Researcher: The target is a transposase IS200-like domain-containing protein from Collinsella, possibly just one domain of it.

Target sequence: MPRCAREISLTGYYHVFDRGNSKQIIFEDDSDRYRFLSDISDRFACHDVAVLAWCLMDNHFHLMVDDPFDNLSKSMQCALTAYAKYFNGKTGRTGHLFDNRYSRVAVESDTQAVQLLDYIHLNPVKGALDSLEAYRWSSYKAYQLGYDPFDICDAAPHARYCRGFPSLLRAS

Starting minibinder: QEEKSKEEYMEELFDLVMEYLAENESPEYQTFLKLFVEFYLKAKKQGEKGKEIAKEMIRMIKEGASMEELREFMEDFLENN

Here is the predicted structure of the unmutated complex.
């Protein structure tokens, strides 16, 4: 897909992801992860963009979002800029932290939303993790509990989408 | 023109399977996904053998293998490793 393709989603849902420039680490420790989540939460709330699912990997992240008012581009730019400034200041790094532009893909149906939820929550398995239940840095646990202990996403109204790997057992 | 690393093949396989499942909505989705996760984790532990298994499954998917053929491939690997 072209990098600039900005399809309008009929559901209002989007898959959003980005990676560290040259695949570099963007989170060195848990303080960085908390800061990133705070930057996302603050900027998205200001622009009426809701997070439906999230996963932070060492060198990239994935979100599923609800953006009914087409504010995601601005929200994401603000959040990534704030985080990059923090991370570069902390580490002494210079230059662009993230790849030139985050990716945005429309989610066109509830079926696609369910499958995207599984994809996002299984991303640690794609990487180095041996067990899905052990990974703290995603919304997987929120969907098991029906609320997000990090207070980033509201899993309760969307818990019915968790028909995939073990979340089926918790969501109602 | 360097050949992909094991990690690159494994990541390609993961994405290809998730795309395959998105295109093949069925009651078997959950069972297939669970089997794939078990398969994937074991292949990650296998070094060069894991790389070759990932390449073969990628090839099978790109050549249009059925869900049953893919399931049987994964089950055979799990039984013998």
């Amino acid at each position: 897909m072209p990098r600039c393709a900005r399809e309008i989603s009929l559901t209002g849902y989007y898959h959003v992801f980005d990676r560290g420039n040259s695949k570099q680490i963007i989170f060195e420790d848990d303080s960085d992860r908390y800061r990133f989540l705070s930057d996302i939460s603050d900027r998205f709330a200001c622009h009426d963009v809701a997070v439906l699912a999230w996963c932070l990997m060492d060198n990239h992240f994935h979100l599923m979002v609800d953006d009914p008012f087409d504010n995601l581009s601005k929200s994401m730019q603000c959040a990534l800029t704030a985080y990059a400034k923090y991370f570069n200041g902390k580490t002494g790094r210079t230059g662009h932290l993230f790849d030139n532009r985050y990716s945005r893909v429309a989610v066109e149906s509830d079926t696609q939303a369910v499958q995207l939820l599984d994809y996002i929550h299984l991303n640690p398995v794609k990487g180095a993790l041996d067990s899905l239940e052990a990974y703290r840095w995603s919304s997987y646990k929120a969907y098991q509990l029906g609320y997000d202990p990090f207070d980033i996403c509201d899993a309760a109204p969307h818990a019915r989408y968790c028909r995939g790997f073990p979340s089926l057992l918790r969501a109602s | 023109q360097e050949e992909k690393s094991k990690e690159e093949y494994m990541e390609e396989l993961f994405d290809l399977v998730m795309e395959y499942l998105a295109e093949n909505e069925s009651p078997e989705y959950q069972t297939f996904l669970k089997l794939f996760v078990e398969f994937y984790l074991k292949a990650k532990k296998q070094g060069e053998k894991g790389k070759e298994i990932a390449k073969e499954m990628i090839r099978m998917i790109k050549e249009g293998a059925s869900m049953e053929e893919l399931r049987e491939f994964m089950e055979d690997f799990l039984e013998n490793n």

Modeller: All structures and binding changes here are computer predictions, not laboratory measurements.

Researcher: With the starting design as the template, what does Q30Y do?

Modeller: Predicted binding is unchanged, so the template stays. Gln30, in the binder's second helix, hydrogen bonds to the backbone of the target's Arg163 and rests against Gly164. Tyrosine gives up that bond, keeps Gly164 and reaches the target's Phe165 and Leu168. The added hydrophobic contact may roughly repay the lost polar one.

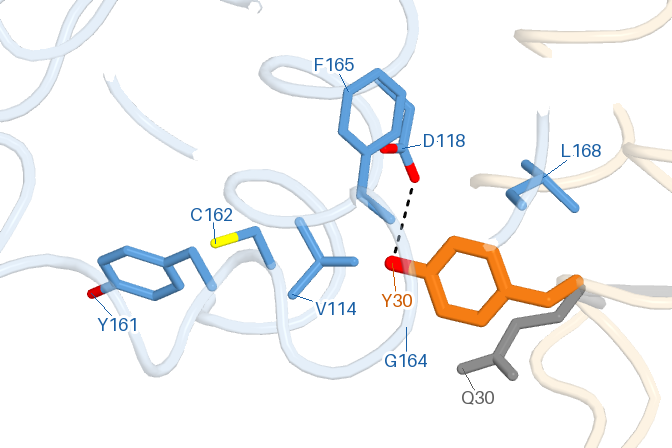
Q30Y near target Asp118, Gly164, Phe165 and Leu168, with the old side chain in gray, the new one in orange and target residues in blue. In every panel, a dashed line is a polar contact in that particular model; the discussion ignores those that don't recur across predictions.

Researcher: What about Y40H, further along that helix?

Modeller: It is predicted to be harmless, but with no gain it isn't kept. The binder's Tyr40 lies against the target's Val125 and Lys126 and hydrogen bonds to the Lys126 backbone. The shorter histidine only grazes them. Binder Tyr29 also loses its packing against target Asp118, and binder Leu41 its contact with target Asp130. The contacts don't explain why these losses cost so little.

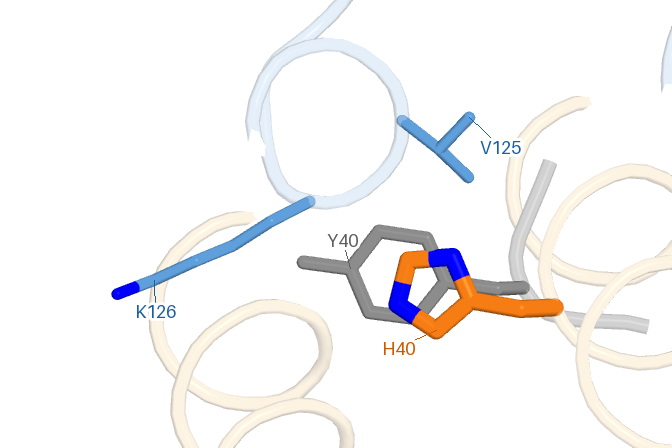
Y40H beside target Val125 and Lys126.

Researcher: And the two together, Q30Y/Y40H?

Modeller: This mutant ranks level with the template, and neither edit is adopted. The binder's Tyr30 now hydrogen bonds to the target's Asp118 and touches Leu168, in place of glutamine's contacts with Arg163 and Gly164. Binder His40 leans on target Lys126 but lacks tyrosine's backbone bond and Val125 contact. Both positions seem to tolerate some exchange of partners.

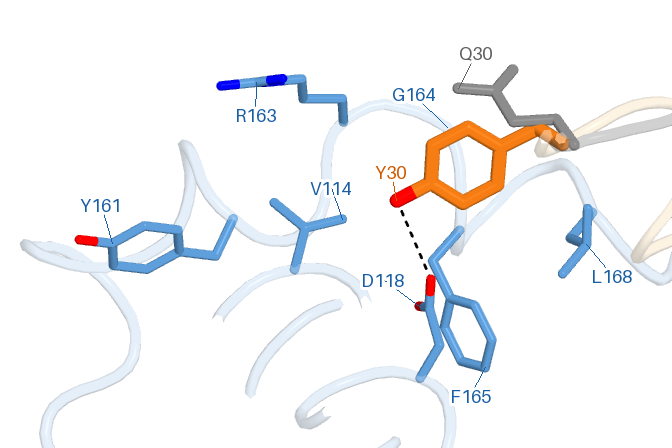
Q30Y in the Q30Y/Y40H mutant, with target Asp118, Arg163, Gly164 and Leu168.

Researcher: How does L41P fare?

Modeller: Predicted binding is reduced, so leucine stays. Leu41, in the binder's second helix, sits against the target's Val125 and Asp130, whereas proline hardly reaches Val125. The neighbouring Tyr40 loses its bond to the backbone of target Lys126, though binder Leu33 picks up target Leu168. Proline has no backbone NH to donate within a helix, so local distortion may add to the cost of removing leucine.

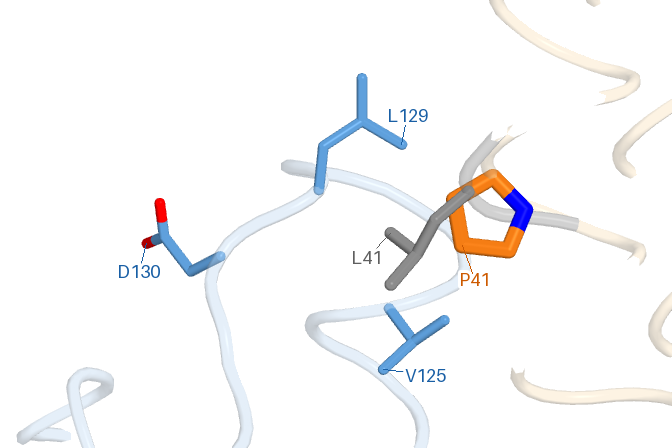
L41P with target Val125, Leu129 and Asp130.

Researcher: What happens with Y29N?

Modeller: It ranks worse and is set aside. Tyr29, early in the binder's second helix, lays its ring against the target's Gln115 and Asp118 and hydrogen bonds to Asp118. Asparagine makes no lasting contact, and the binder shifts on the target. It can form hydrogen bonds too, but probably lacks the reach and broad surface needed here.

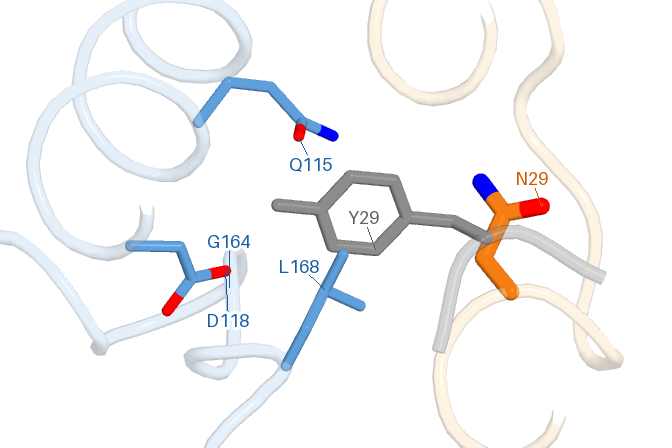
Y29N with target Gln115 and Asp118.

Researcher: What is the prediction for E7Q/Q30Y?

Modeller: Predicted binding is improved, and this mutant becomes the template. Glu7, in the binder's first helix, has no steady target contact, while Gln7 brushes the target's Lys126 and Gly127. Binder Tyr30 trades glutamine's contacts for target Phe165 and Leu168, and binder Leu33 also gains Leu168.

Since Q30Y alone makes no difference, E7Q seems to matter, though it may need the tyrosine alongside it. An amide can donate a hydrogen bond to a backbone carbonyl, which a charged glutamate cannot, but such light contact leaves the reason uncertain.

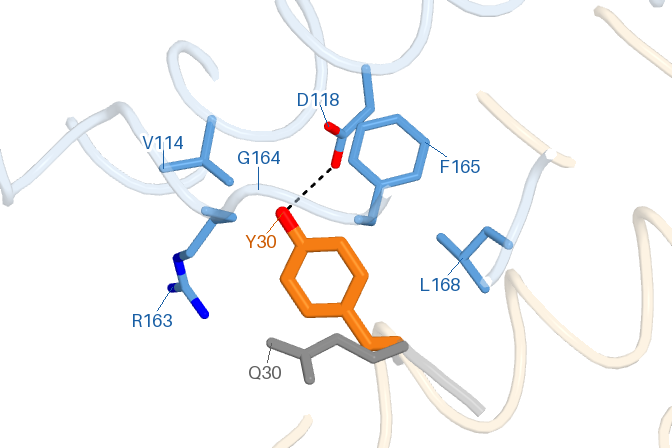
Q30Y in the E7Q/Q30Y mutant, with target Arg163, Gly164, Phe165 and Leu168.

Researcher: On that template, what does Y29N/Y30K do?

Modeller: The pair is predicted to be harmful, so both tyrosines stay. The binder's Asn29 retains only a faint touch on target Gln115, with no bond to Asp118. Binder Lys30 finds no stable partner, where tyrosine meets target Phe165 and Leu168. Y29N is unfavorable by itself in the starting design, so this result can't tell us whether the lysine adds any cost.

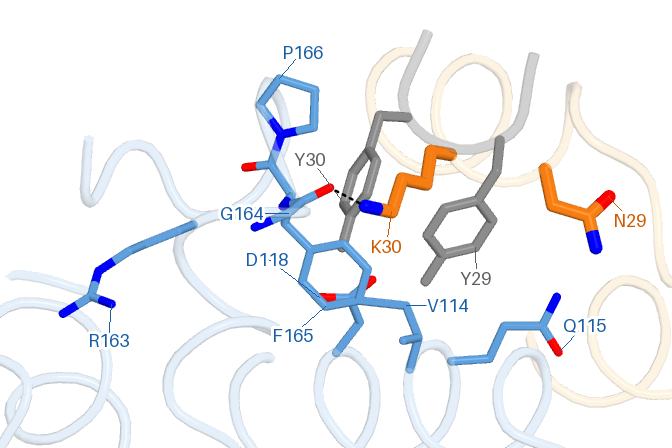
Y29N/Y30K with target Gln115, Asp118 and Phe165.

Researcher: And Y29W?

Modeller: That mutant is expected to be a much weaker binder, and it is dropped. Tryptophan contacts the target's Val114 and Gln115 but loses both the packing and the hydrogen bond with Asp118. Glu25, in the binder's loop, also loses its bond to target Thr111, while binder Tyr30 gains target Pro166. With a smaller and a larger residue both faring worse, position 29 appears to need tyrosine's particular shape and hydroxyl placement.

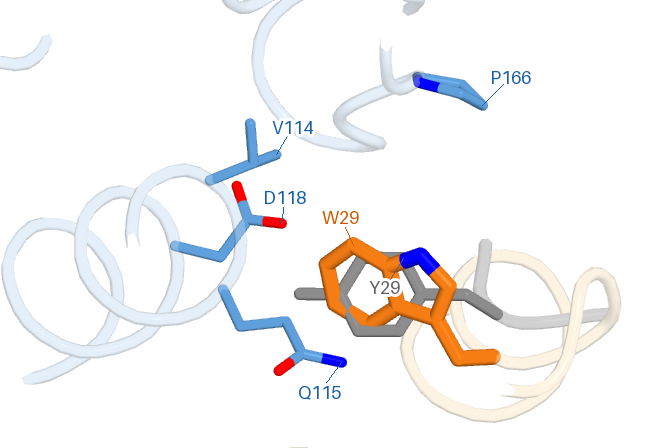
Y29W with target Val114, Gln115, Asp118 and Pro166.

Researcher: How about V37F?

Modeller: It ranks worse, and valine is retained. Val37, in the binder's second helix, touches the target's Leu122. Phenylalanine keeps that contact and extends to Val125 and Leu168, but binder Leu41, one turn along, loses its own hold on Val125. The ring may be crowding out a neighbour, so touching more of the target need not mean fitting it better.

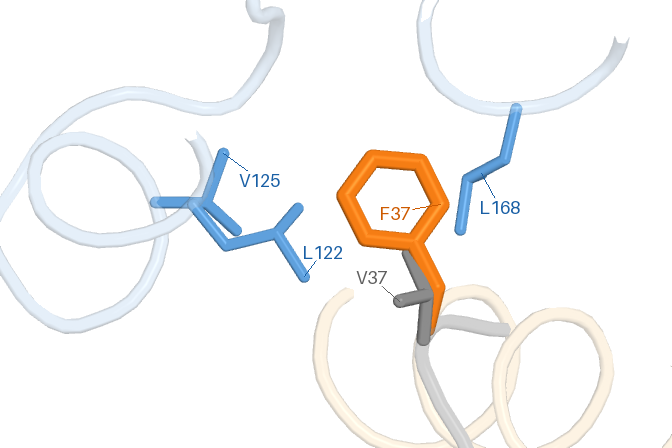
V37F among target Leu122, Val125 and Leu168.

Researcher: What does D15E do in the first helix?

Modeller: Predicted binding holds steady, and the template keeps aspartate. The binder's Asp15 forms a salt bridge with target Lys126 and, in this template, a hydrogen bond with target Tyr119. Glutamate preserves both and adds some packing against Tyr119. The carboxylate seems to do its job at either side-chain length.

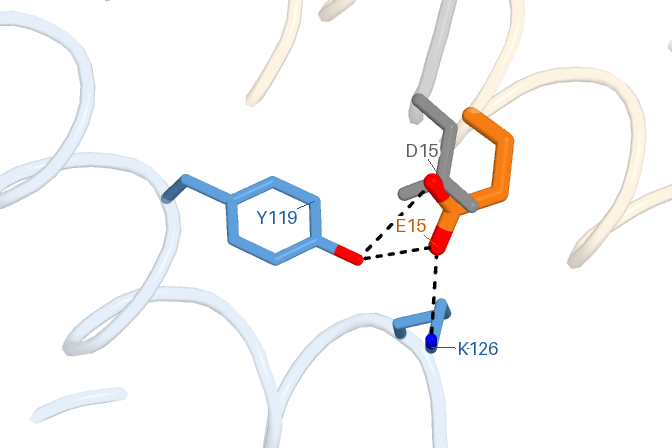
D15E with target Tyr119 and Lys126.

Researcher: What about L21V/Y30H?

Modeller: Together they reduce predicted binding, so neither is carried forward. Position 21, in the binder's first helix, bonds to target Gln115 through its backbone, and valine keeps that bond. Binder His30 loses tyrosine's contacts with target Phe165 and Leu168 and finds no replacement. The bond from binder Asp15 to target Tyr119 also goes, as does binder Leu33's contact with Leu168. The visible losses point toward histidine, but valine favors helices less than leucine does, and neither edit is seen alone.

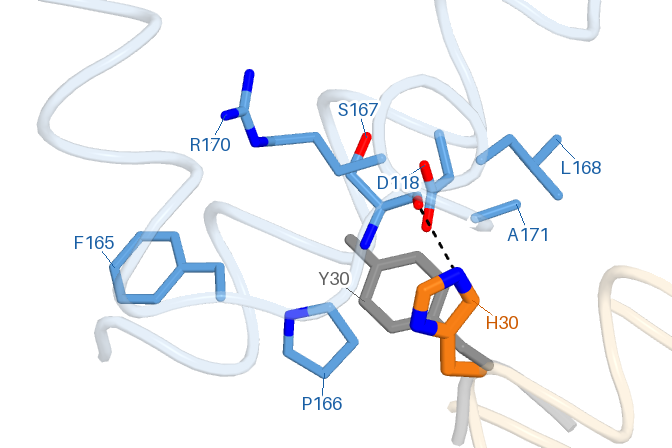
Y30H in the L21V/Y30H mutant, with target Asp118, Phe165 and Leu168.

Researcher: How does K44Q come out?

Modeller: It is predicted to be helpful, and it joins E7Q/Q30Y in the template. Lys44, in the binder's second helix, hydrogen bonds to the target backbone at Val125, Gly127 and Leu129. Glutamine makes none of those bonds and simply rests against Ala128, in a target loop. The contacts don't account for the gain. One possibility is that confining a charged, flexible lysine there costs more than its bonds return.

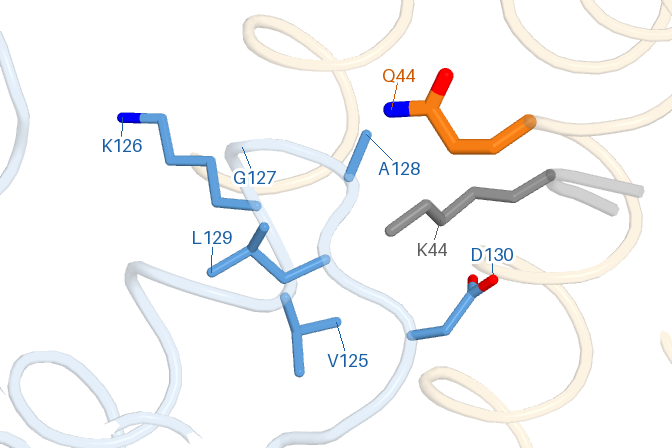
K44Q with target Val125, Gly127, Ala128 and Leu129.

Researcher: And M18F?

Modeller: This mutant is expected to be a stronger binder, and it takes over as the template. In the preceding template, Met18 of the binder's first helix contacts only the target's Tyr119. Phenylalanine spans Asp118, Tyr119 and Leu122, neighbours on one target helix. A broad, rigid ring probably covers this patch better than a slender methionine, with Tyr119 and Leu122 offering aromatic and hydrophobic partners.

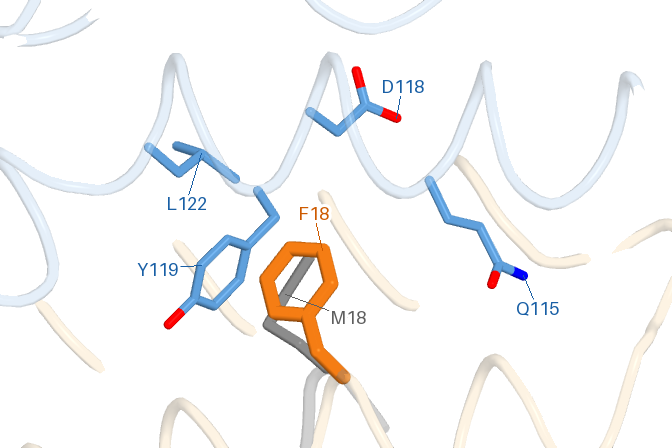
M18F with target Gln115, Asp118, Tyr119 and Leu122.

Researcher: What is the effect of D15P?

Modeller: Predicted binding is greatly reduced, so Asp15 stays. Proline loses the salt bridge to target Lys126 and the hydrogen bond to Tyr119, which it scarcely touches. The binder's Gln7 loses a bond to the Lys126 backbone that it makes in this template, Glu11 loses contact with Lys126, and Tyr30 loses its bond to target Asp118. Binder Gln44 does gain a bond to the Lys126 backbone. Since glutamate is tolerated at 15, the likely causes are the missing carboxylate and a disturbed first helix, which this mutant can't separate.

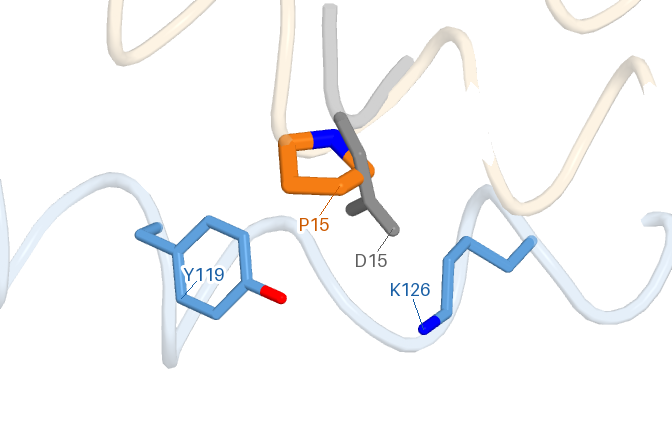
D15P with target Tyr119 and Lys126.

Researcher: What about F18I?

Modeller: It ranks far worse, and phenylalanine remains. Isoleucine keeps the target's Tyr119 but no longer reaches Asp118 or Leu122. In the binder's second helix, Tyr30 loses its bond to Asp118 and its contact with target Gly164 while gaining Ser167, and Lys34 comes away from target Leu168. Methionine, isoleucine and phenylalanine are all hydrophobic, so the ring's advantage probably lies in its shape and coverage.

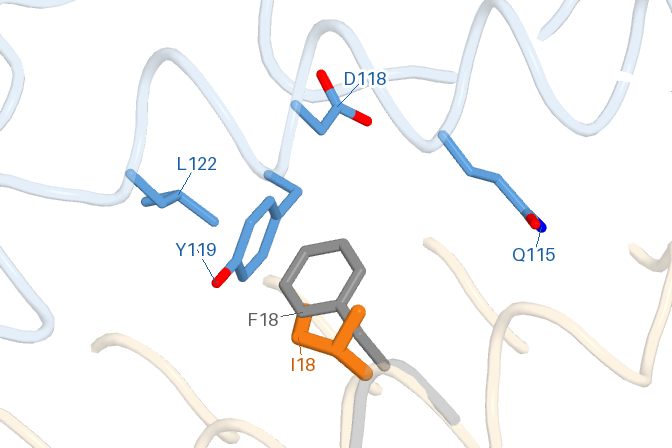
F18I with target Asp118, Tyr119 and Leu122.

Researcher: And Y30K by itself?

Modeller: The edit is predicted to be harmless, though it brings no gain and isn't kept. In this template the binder's Tyr30 nestles against the target's Val114, Asp118, Gly164 and Phe165 and hydrogen bonds to Asp118. Lysine replaces all that with a salt bridge to Asp118. Charge pairing apparently can stand in for the ring here, which fits Tyr29 being the costlier loss in Y29N/Y30K.

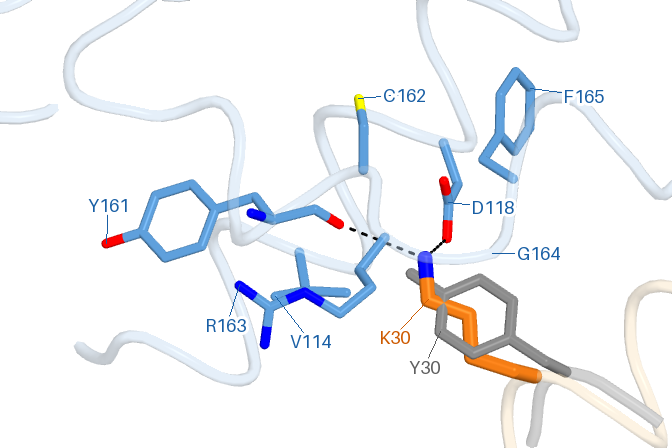
Y30K with target Val114, Asp118, Gly164 and Phe165.

Researcher: What does E11W do?

Modeller: It is predicted to be very harmful and is discarded. Glu11, in the binder's first helix, lies against the target's Lys126. Tryptophan also touches Lys126, but the binder adopts a different pose. The bulky ring may not fit the original arrangement, and a negative charge near that lysine is lost, though the shared contact doesn't settle the cause.

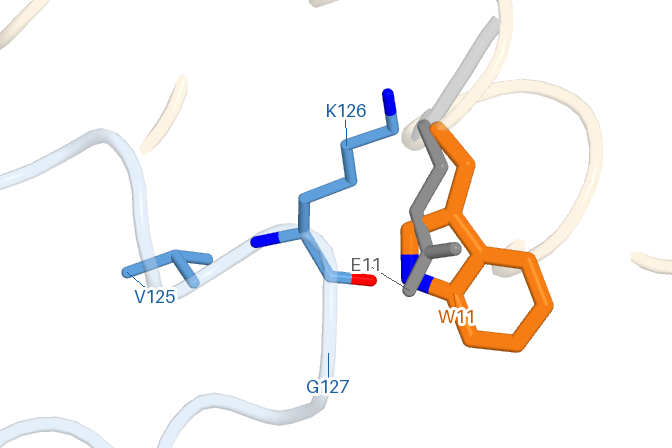
E11W with target Val125, Lys126 and Gly127, the old binder overlaid on the new pose.

Researcher: Which design is best overall?

Modeller: The one carrying E7Q/M18F/Q30Y/K44Q. It ranks far better than the starting design, and its interface is predicted with confidence.

Final sequence: QEEKSKQEYMEELFDLVFEYLAENESPEYYTFLKLFVEFYLKAQKQGEKGKEIAKEMIRMIKEGASMEELREFMEDFLENN

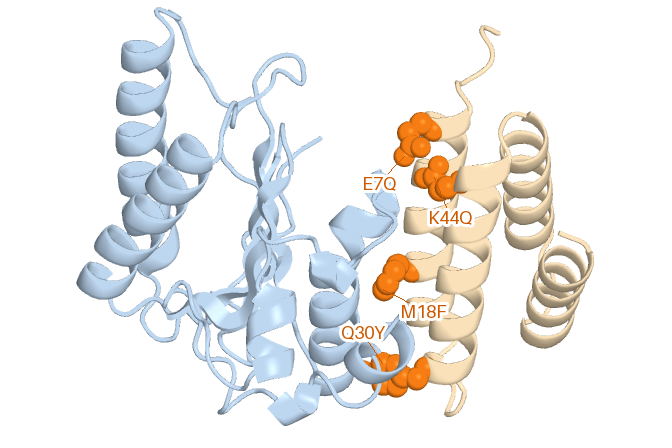
The whole final complex, with the target in pale blue, the binder in pale orange and side chains that differ from the start as orange spheres.

Researcher: So what does this target want from a binder?

Modeller: The predictions favor two helices covering the target from Gln115 to Lys126. The binder's Phe18 spreads over target Asp118, Tyr119 and Leu122, and its Tyr29 supplies a ring and a hydrogen bond at Asp118. Binder Phe14 and Leu33 also contact Leu122, though they are never varied. A compact valine suits binder position 37, and leucine at 41 meets target Val125.

Around target Lys126, the predictions favor an acid of either length at binder position 15 and keeping glutamate at 11. Neutral glutamine is favored at 44, and at 7 when tested alongside Tyr30. Binder position 30 is more forgiving, with glutamine or lysine able to match tyrosine in some settings, and 40 accepts tyrosine or histidine.

The predictions argue against proline at the helical positions 15 and 41, extra bulk at 11, 29 and 37, and replacing the rings at 18 and 29 with smaller side chains.